# Substitutions in a minibinder against a Nitrobacter Nudix hydrolase domain-containing protein

The target is a Nudix hydrolase domain-containing protein from Nitrobacter.

Target sequence: MNNSYTREIAAALLIDVNGNVLLQQRDNIPHIIQPGKVGLFGGHREGEETFLECVVREIAEEISQHIPAERFQHLFSLDGADPEGPGGHLRGEFFVAYDVPTDALVITEGKLLIVLPDAIRKMQSKLTPTTLMAVNAFMSRQISPAGR

Starting minibinder: MKADVFIYNYDDDGKPLLSTKADYTISDNGDPDTIDITVKVKVPESILEKDATLNVQFLFVEDEAGNFKAKTSEVKITEPIIEVTEKFTLPKR

Modelled complex:
Amino acid sequence: MNNSYTREIAAALLIDVNGNVLLQQRDNIPHIIQPGKVGLFGGHREGEETFLECVVREIAEEISQHIPAERFQHLFSLDGADPEGPGGHLRGEFFVAYDVPTDALVITEGKLLIVLPDAIRKMQSKLTPTTLMAVNAFMSRQISPAGR
Amino acid sequence: MKADVFIYNYDDDGKPLLSTKADYTISDNGDPDTIDITVKVKVPESILEKDATLNVQFLFVEDEAGNFKAKTSEVKITEPIIEVTEKFTLPKR
């Protein structure tokens, strides 16, 4: 396999104060990645920032709220074939943050979806591949609570 | 050692043709620093004729905190039994 490009991303599964999952309904236009799908907030790593610094920056840009680095818990890393870009390679670090207040959010791209945990299974086909992976990882962690 | 493996395929309307958590095996591969995780998928005959792909998501538990190393595969469904293997680096200590 020729690794002719690598995307480096950081993204977060955001959980609001009521325990609901906050997701982004992506615009349905042809030139963006995964048009019309439901995705995580996040983006590409820039310069020399760490992936954690990247997710802090991207969240602030996309929901207009600063969530400090210590509020993000690591959920999973992905280093392999890019599920969203055929033939490419993805280095991704994915986090979860809790207790995000929703009444002050200002979404700068797409639309905010507030999703009850029980409803996510009914929308799996609408999720981007990395978002589905984040949801699967999050649910797997809840069934086997880490350290209590 | 623990993992979760999810397989899925959806038709053009987004209805699931196959969507389930899969049984898997973990095996040595001759490299002491890595393991293989393999899933075998029995594909329904109705899907086999649709020129479809199978999506497989692997979540390998990296530590006691529940962090995962993840990999995904997209495989063309050409046979009634599809075998997908992904290699994972074992955590140090």

All structures and binding changes described here are computed predictions, not experimental observations.

## The first and fifth strands and nearby loops

The first design combines Y10V, E64P and A65I. The binder's Tyr10 packs against target Gln124 and Ser125 and hydrogen-bonds to Gln124, while its Glu64 has no consistent contact and its Ala65 only grazes target Arg141. Once these substitutions are in the sequence, predicted affinity is lower. No reliable binding arrangement emerges. Valine lacks tyrosine's reach and hydroxyl, but either loop change could also be responsible.

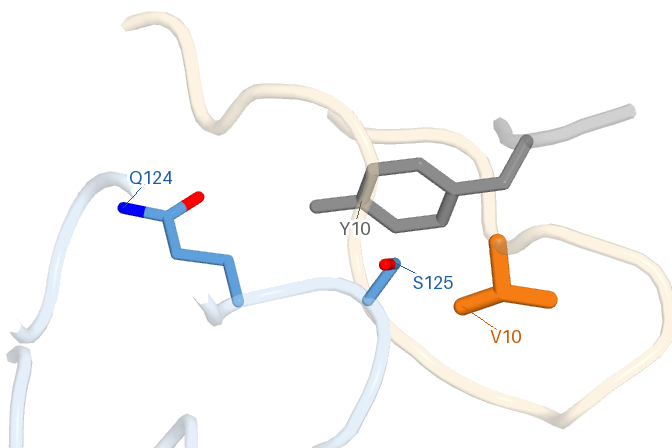
Y10V overlaid on the earlier pose near target Gln124 and Ser125, with the old side chain gray, the new one orange and target residues blue. Dashes in these pictures mark polar contacts in a single prediction; the description keeps to bonds found in a majority of the models.

Next, F6I replaces a first-strand ring that rests against target Asn136. The modelled result is a large loss relative to the best design so far, still the starting sequence. The complex is too uncertain to assign contacts. Isoleucine keeps the hydrophobic character, which suggests that the ring's size or flat shape matters.

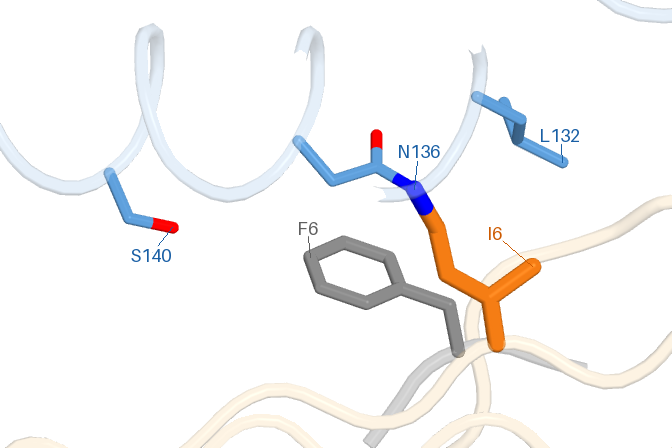
F6I with target Leu132, Asn136 and Ser140.

L59H alters a fifth-strand leucine that packs against the target helix at Asn136 and Ala137. Carrying it, the binder is predicted to bind far worse and has no dependable placement. A rigid, polar ring may be a poor match for the surface that leucine covers.

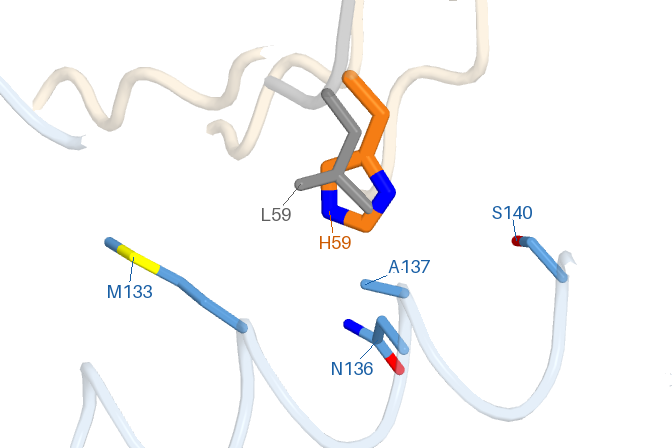
L59H with target Met133, Asn136, Ala137 and Ser140.

F6Y, Y10Q and G66I come together, changing the ring on target Asn136, the tyrosine on target Gln124 and Ser125, and a glycine whose backbone hydrogen-bonds to target Arg141. Following these substitutions, the target is expected to be bound much more weakly. The docking is uncertain. Isoleucine could restrict a loop shape that glycine allows, though its effect cannot be separated from the others.

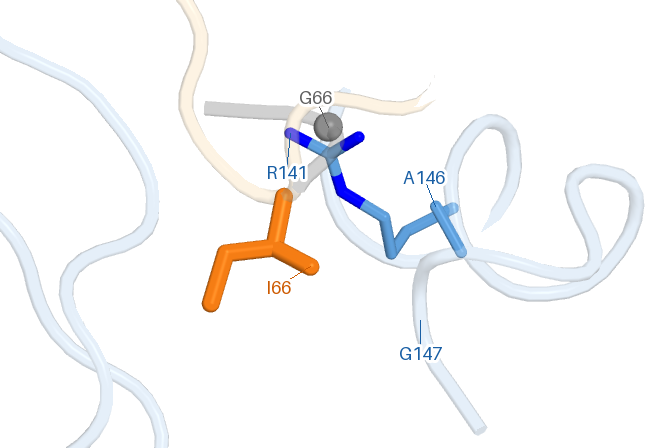
G66I with target Arg141, Ala146 and Gly147.

## The sixth strand and the helix-facing side chains

F68W, K69Q and A70F alter the binder strand that pairs with a target strand. Phe68 makes backbone hydrogen bonds with target Leu75 and Ser77 and packs on target Phe76, Ala137 and Ser140. Lys69 brushes target Ser77, while Ala70 bonds to that residue's backbone and touches target Phe76 and Met133. With these substitutions in place, predicted affinity falls sharply. No convincing complex forms, perhaps because the added bulk holds the paired strands apart.

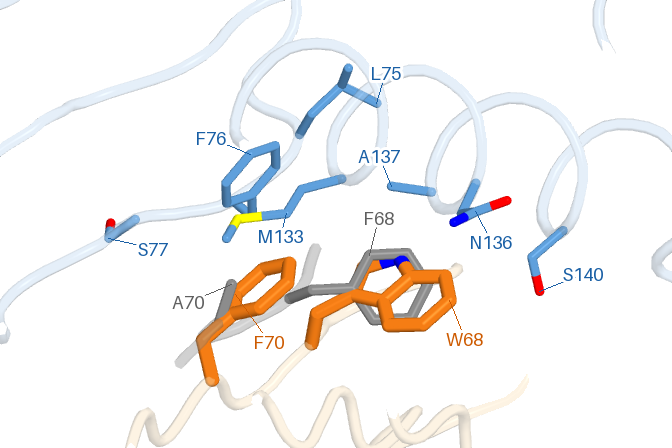
F68W and A70F with target Leu75, Phe76, Ser77, Met133, Asn136, Ala137 and Ser140.

L59V shortens the side chain lying on target Asn136 and Ala137. For this design, the computed result is a large loss of binding. Its position on the target is unresolved. Valine is nonpolar, but it branches next to the backbone and probably cannot fill leucine's space.

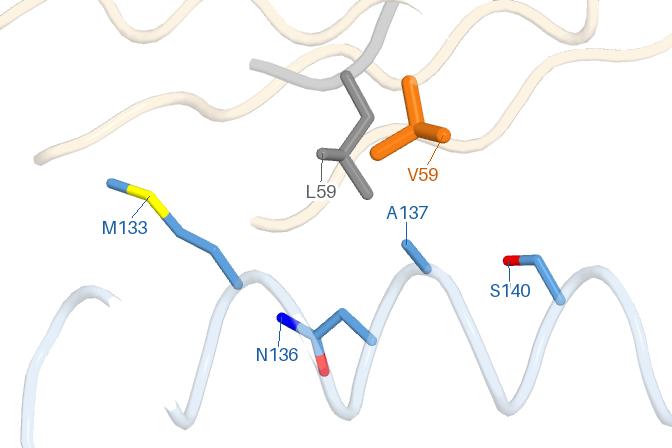
L59V with target Met133, Asn136, Ala137 and Ser140.

Another design joins F6W and Y10L, at the rings contacting target Asn136 and Gln124 respectively, with Q57K. The binder's Gln57 packs on target Leu132 and Met133 and hydrogen-bonds to target Asn136 and the Pro129 backbone. This binder is predicted to bind far worse than the best design so far, with no trustworthy contacts. Lysine cannot both donate and accept hydrogen bonds as glutamine does, but the ring changes may matter as much.

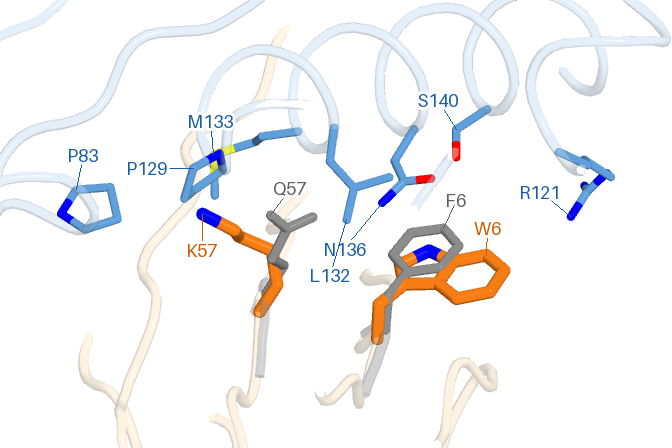
Q57K and F6W overlaid on the earlier pose, with target residues including Pro129, Leu132, Met133 and Asn136.

L59K puts a charged side chain where leucine meets target Asn136 and Ala137. Following it, the target is expected to be bound far less well. The binder finds no clear placement, and burying a charge against this uncharged patch is a plausible cost.

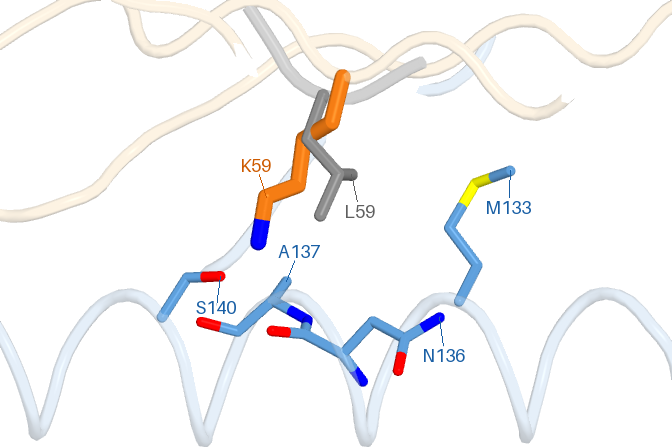
L59K overlaid on the earlier pose, with target Met133, Asn136, Ala137 and Ser140.

L59V returns with G66Q and A70L, affecting the packing on target Ala137, the backbone bond to target Arg141 and the small side chain against target Phe76 and Met133. Once all three are present, modelled affinity is much lower and the complex is poorly defined. L59V causes a large loss by itself, so this says little about its companions.

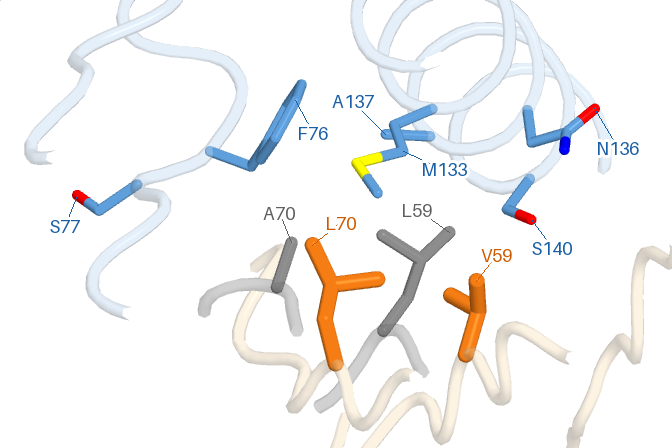
A70L and L59V with target Phe76, Ser77, Met133, Asn136, Ala137 and Ser140.

F6L again replaces the ring on target Asn136. The predicted result is a large loss, without a credible binding arrangement. Since neither leucine nor isoleucine stands in for phenylalanine, a broad aromatic face seems to be what suits this spot.

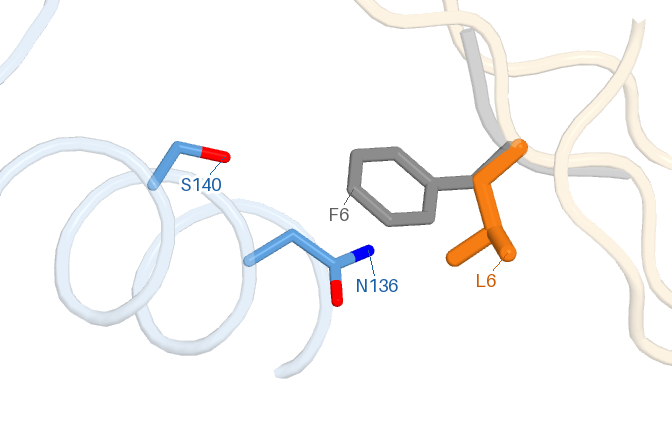
F6L overlaid on the earlier pose, with target Asn136 and Ser140.

## Positions away from the contact surface

F60L changes a fifth-strand residue with no consistent target contact. Carrying it, the binder is predicted to bind far better, and this becomes the best design so far. Leu60 makes no regular contact either, but the binder's Asn67 gains a hydrogen bond to target His74. The effect is probably indirect, perhaps through the way the strand and adjoining loop settle.

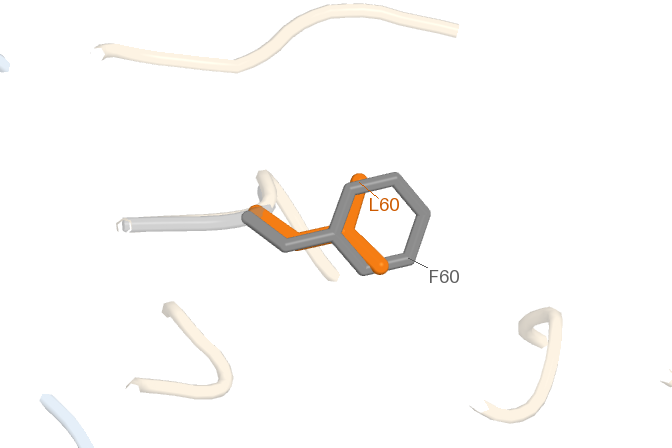
F60L, with no target residue close enough to draw.

On that background, I35F enlarges a fourth-strand residue that also lies away from the target. Following it, the target is expected to be bound about as well as by the best design so far. Phe35 adds no lasting contact, consistent with the neutral result, and is not kept.

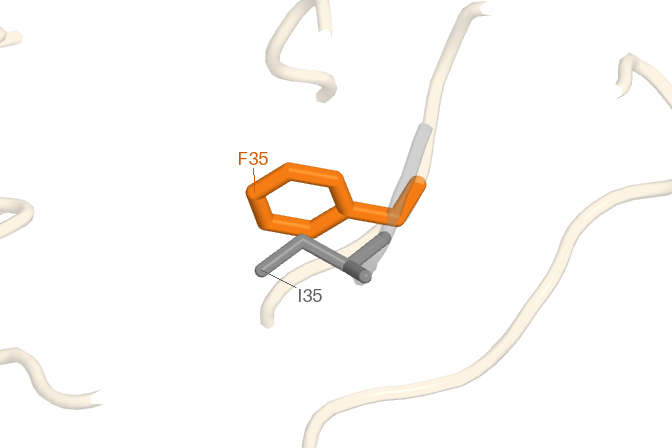
I35F, with no target residue close enough to draw.

## The edges of the interface

E74I replaces a sixth-strand glutamate that has no stable target contact. Once it is in the sequence, predicted affinity is far lower, so it is set aside. Ile74 packs on target Ala81 and Pro83, and the binder's Gln57 gains a hydrogen bond to the target's Met133 backbone. However, the binder's Tyr10 loses its packing on target Gln124 and Ser125, and its Gly14 loses a backbone bond to Ser125. The new contacts may come at the expense of the opposite edge.

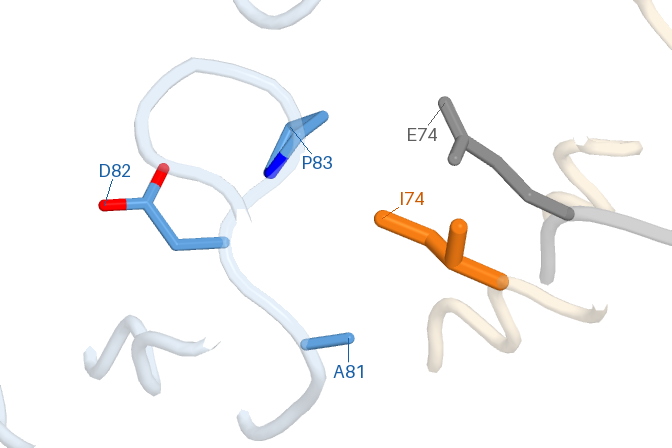
E74I with target Ala81, Asp82 and Pro83.

The next design combines D4F, S19N and E74I. The binder's Asp4 hydrogen-bonds to target Ser140 and its Ser19 to target Gln124, while its Glu74 has no regular partner. The computed result is a gain over the best design so far, and all three are carried forward. Phe4 packs on Ser140, Asn19 only skims Gln124, and Ile74 makes no persistent contact. The binder's Lys2 also gains a hydrogen bond to target Ser144. A ring may cover the helix better than aspartate does, but no substitution can be credited individually. The earlier loss with E74I evidently depends on its context.

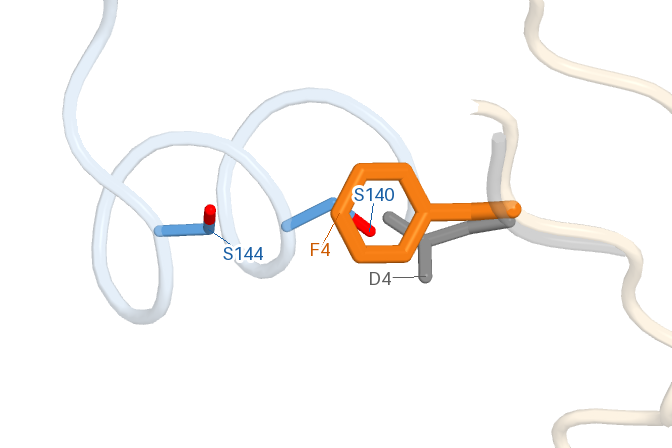
D4F with target Ser140 and Ser144.

P16L changes a loop proline that packs on target Ser125. Carrying it, the binder is predicted to bind better, making this the best design so far. Leu16 reaches target Gln124, Ser125 and Leu132. The binder's Tyr10 gives up packing on Gln124 and Ser125, instead touching target Pro129 and hydrogen-bonding to the target's Leu127 backbone. The binder's Tyr8 adds contact with target Met133, while its Lys2 loses the bond to target Ser144. Leucine's longer reach likely fills this edge more fully and lets the neighboring rings reposition.

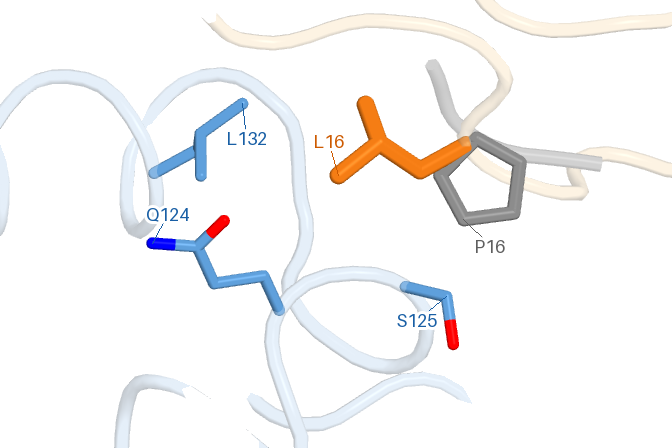
P16L with target Gln124, Ser125 and Leu132, the old binder overlaid on the new pose.

## The center of the interface and the second strand

K21R, L59I and A70V are then added together. The binder's Lys21 lightly touches target Ile143, and its Leu59 packs on target Ala137. Its Ala70 lies against target Phe76 and Leu78, making backbone bonds with target Ser77 and Asp79. Following these substitutions, the target is expected to be bound far more weakly, with no reliable pose. Branching near the backbone could crowd position 59 or 70, though the cause is not isolated.

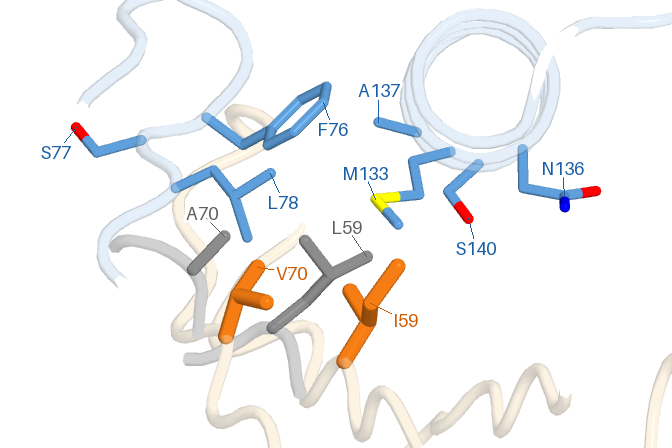
A70V and L59I with target Phe76, Ser77, Leu78, Met133, Asn136, Ala137 and Ser140.

L59I alone changes only the shape of the side chain on target Ala137. Once it is in the sequence, predicted affinity is again far lower and the placement uncertain. This substitution could therefore account for the preceding loss. Histidine, valine, lysine and isoleucine all fare badly here, suggesting a need for leucine's particular shape as well as its nonpolar character.

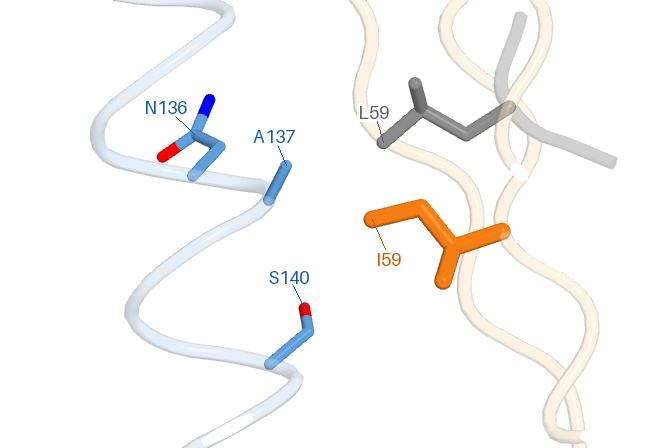
L59I with target Asn136, Ala137 and Ser140.

## What this target wants from a binder

The best design overall carries D4F, P16L, S19N, F60L and E74I. It has a confidently modelled interface and is predicted to bind far better than the starting design.

Final sequence: MKAFVFIYNYDDDGKLLLNTKADYTISDNGDPDTIDITVKVKVPESILEKDATLNVQFLLVEDEAGNFKAKTSIVKITEPIIEVTEKFTLPKR

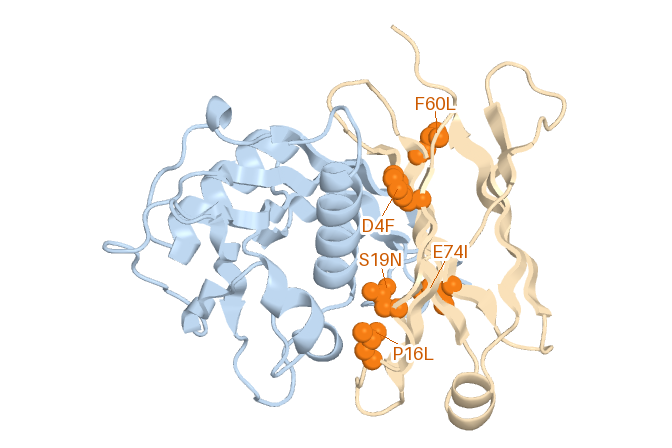
The final complex, with the target pale blue, the binder pale orange and side chains that differ from the start as orange spheres.

The predictions favor a binder that pairs its sixth strand with the target's backbone while covering the neighboring helix. Binder Phe68, Ala70 and Thr72 make the backbone bonds along target Leu75 to Ala81, with Ile74 now resting on Ala81 and Asn67 bonding to target His74. Keeping Phe68 and a small residue at 70 looks safest, although larger replacements appear only in combinations.

On the helix, the clearest predicted preferences are for phenylalanine at binder position 6, against target Asn136, and leucine at 59, against target Ala137. Binder Phe4, Tyr8, Tyr10 and Leu16 extend the packing. Neutral amides supply hydrogen bonds, from binder Gln57 to target Met133 and Asn136, and from binder Asn19 to target Gln124 and Asn136.

The modelled gains favor leucine at 16 and, away from direct contact, at 60. The predictions argue against aliphatic replacements at 6, against changing the shape or polarity of Leu59, and against introducing Ile74 without its accompanying substitutions.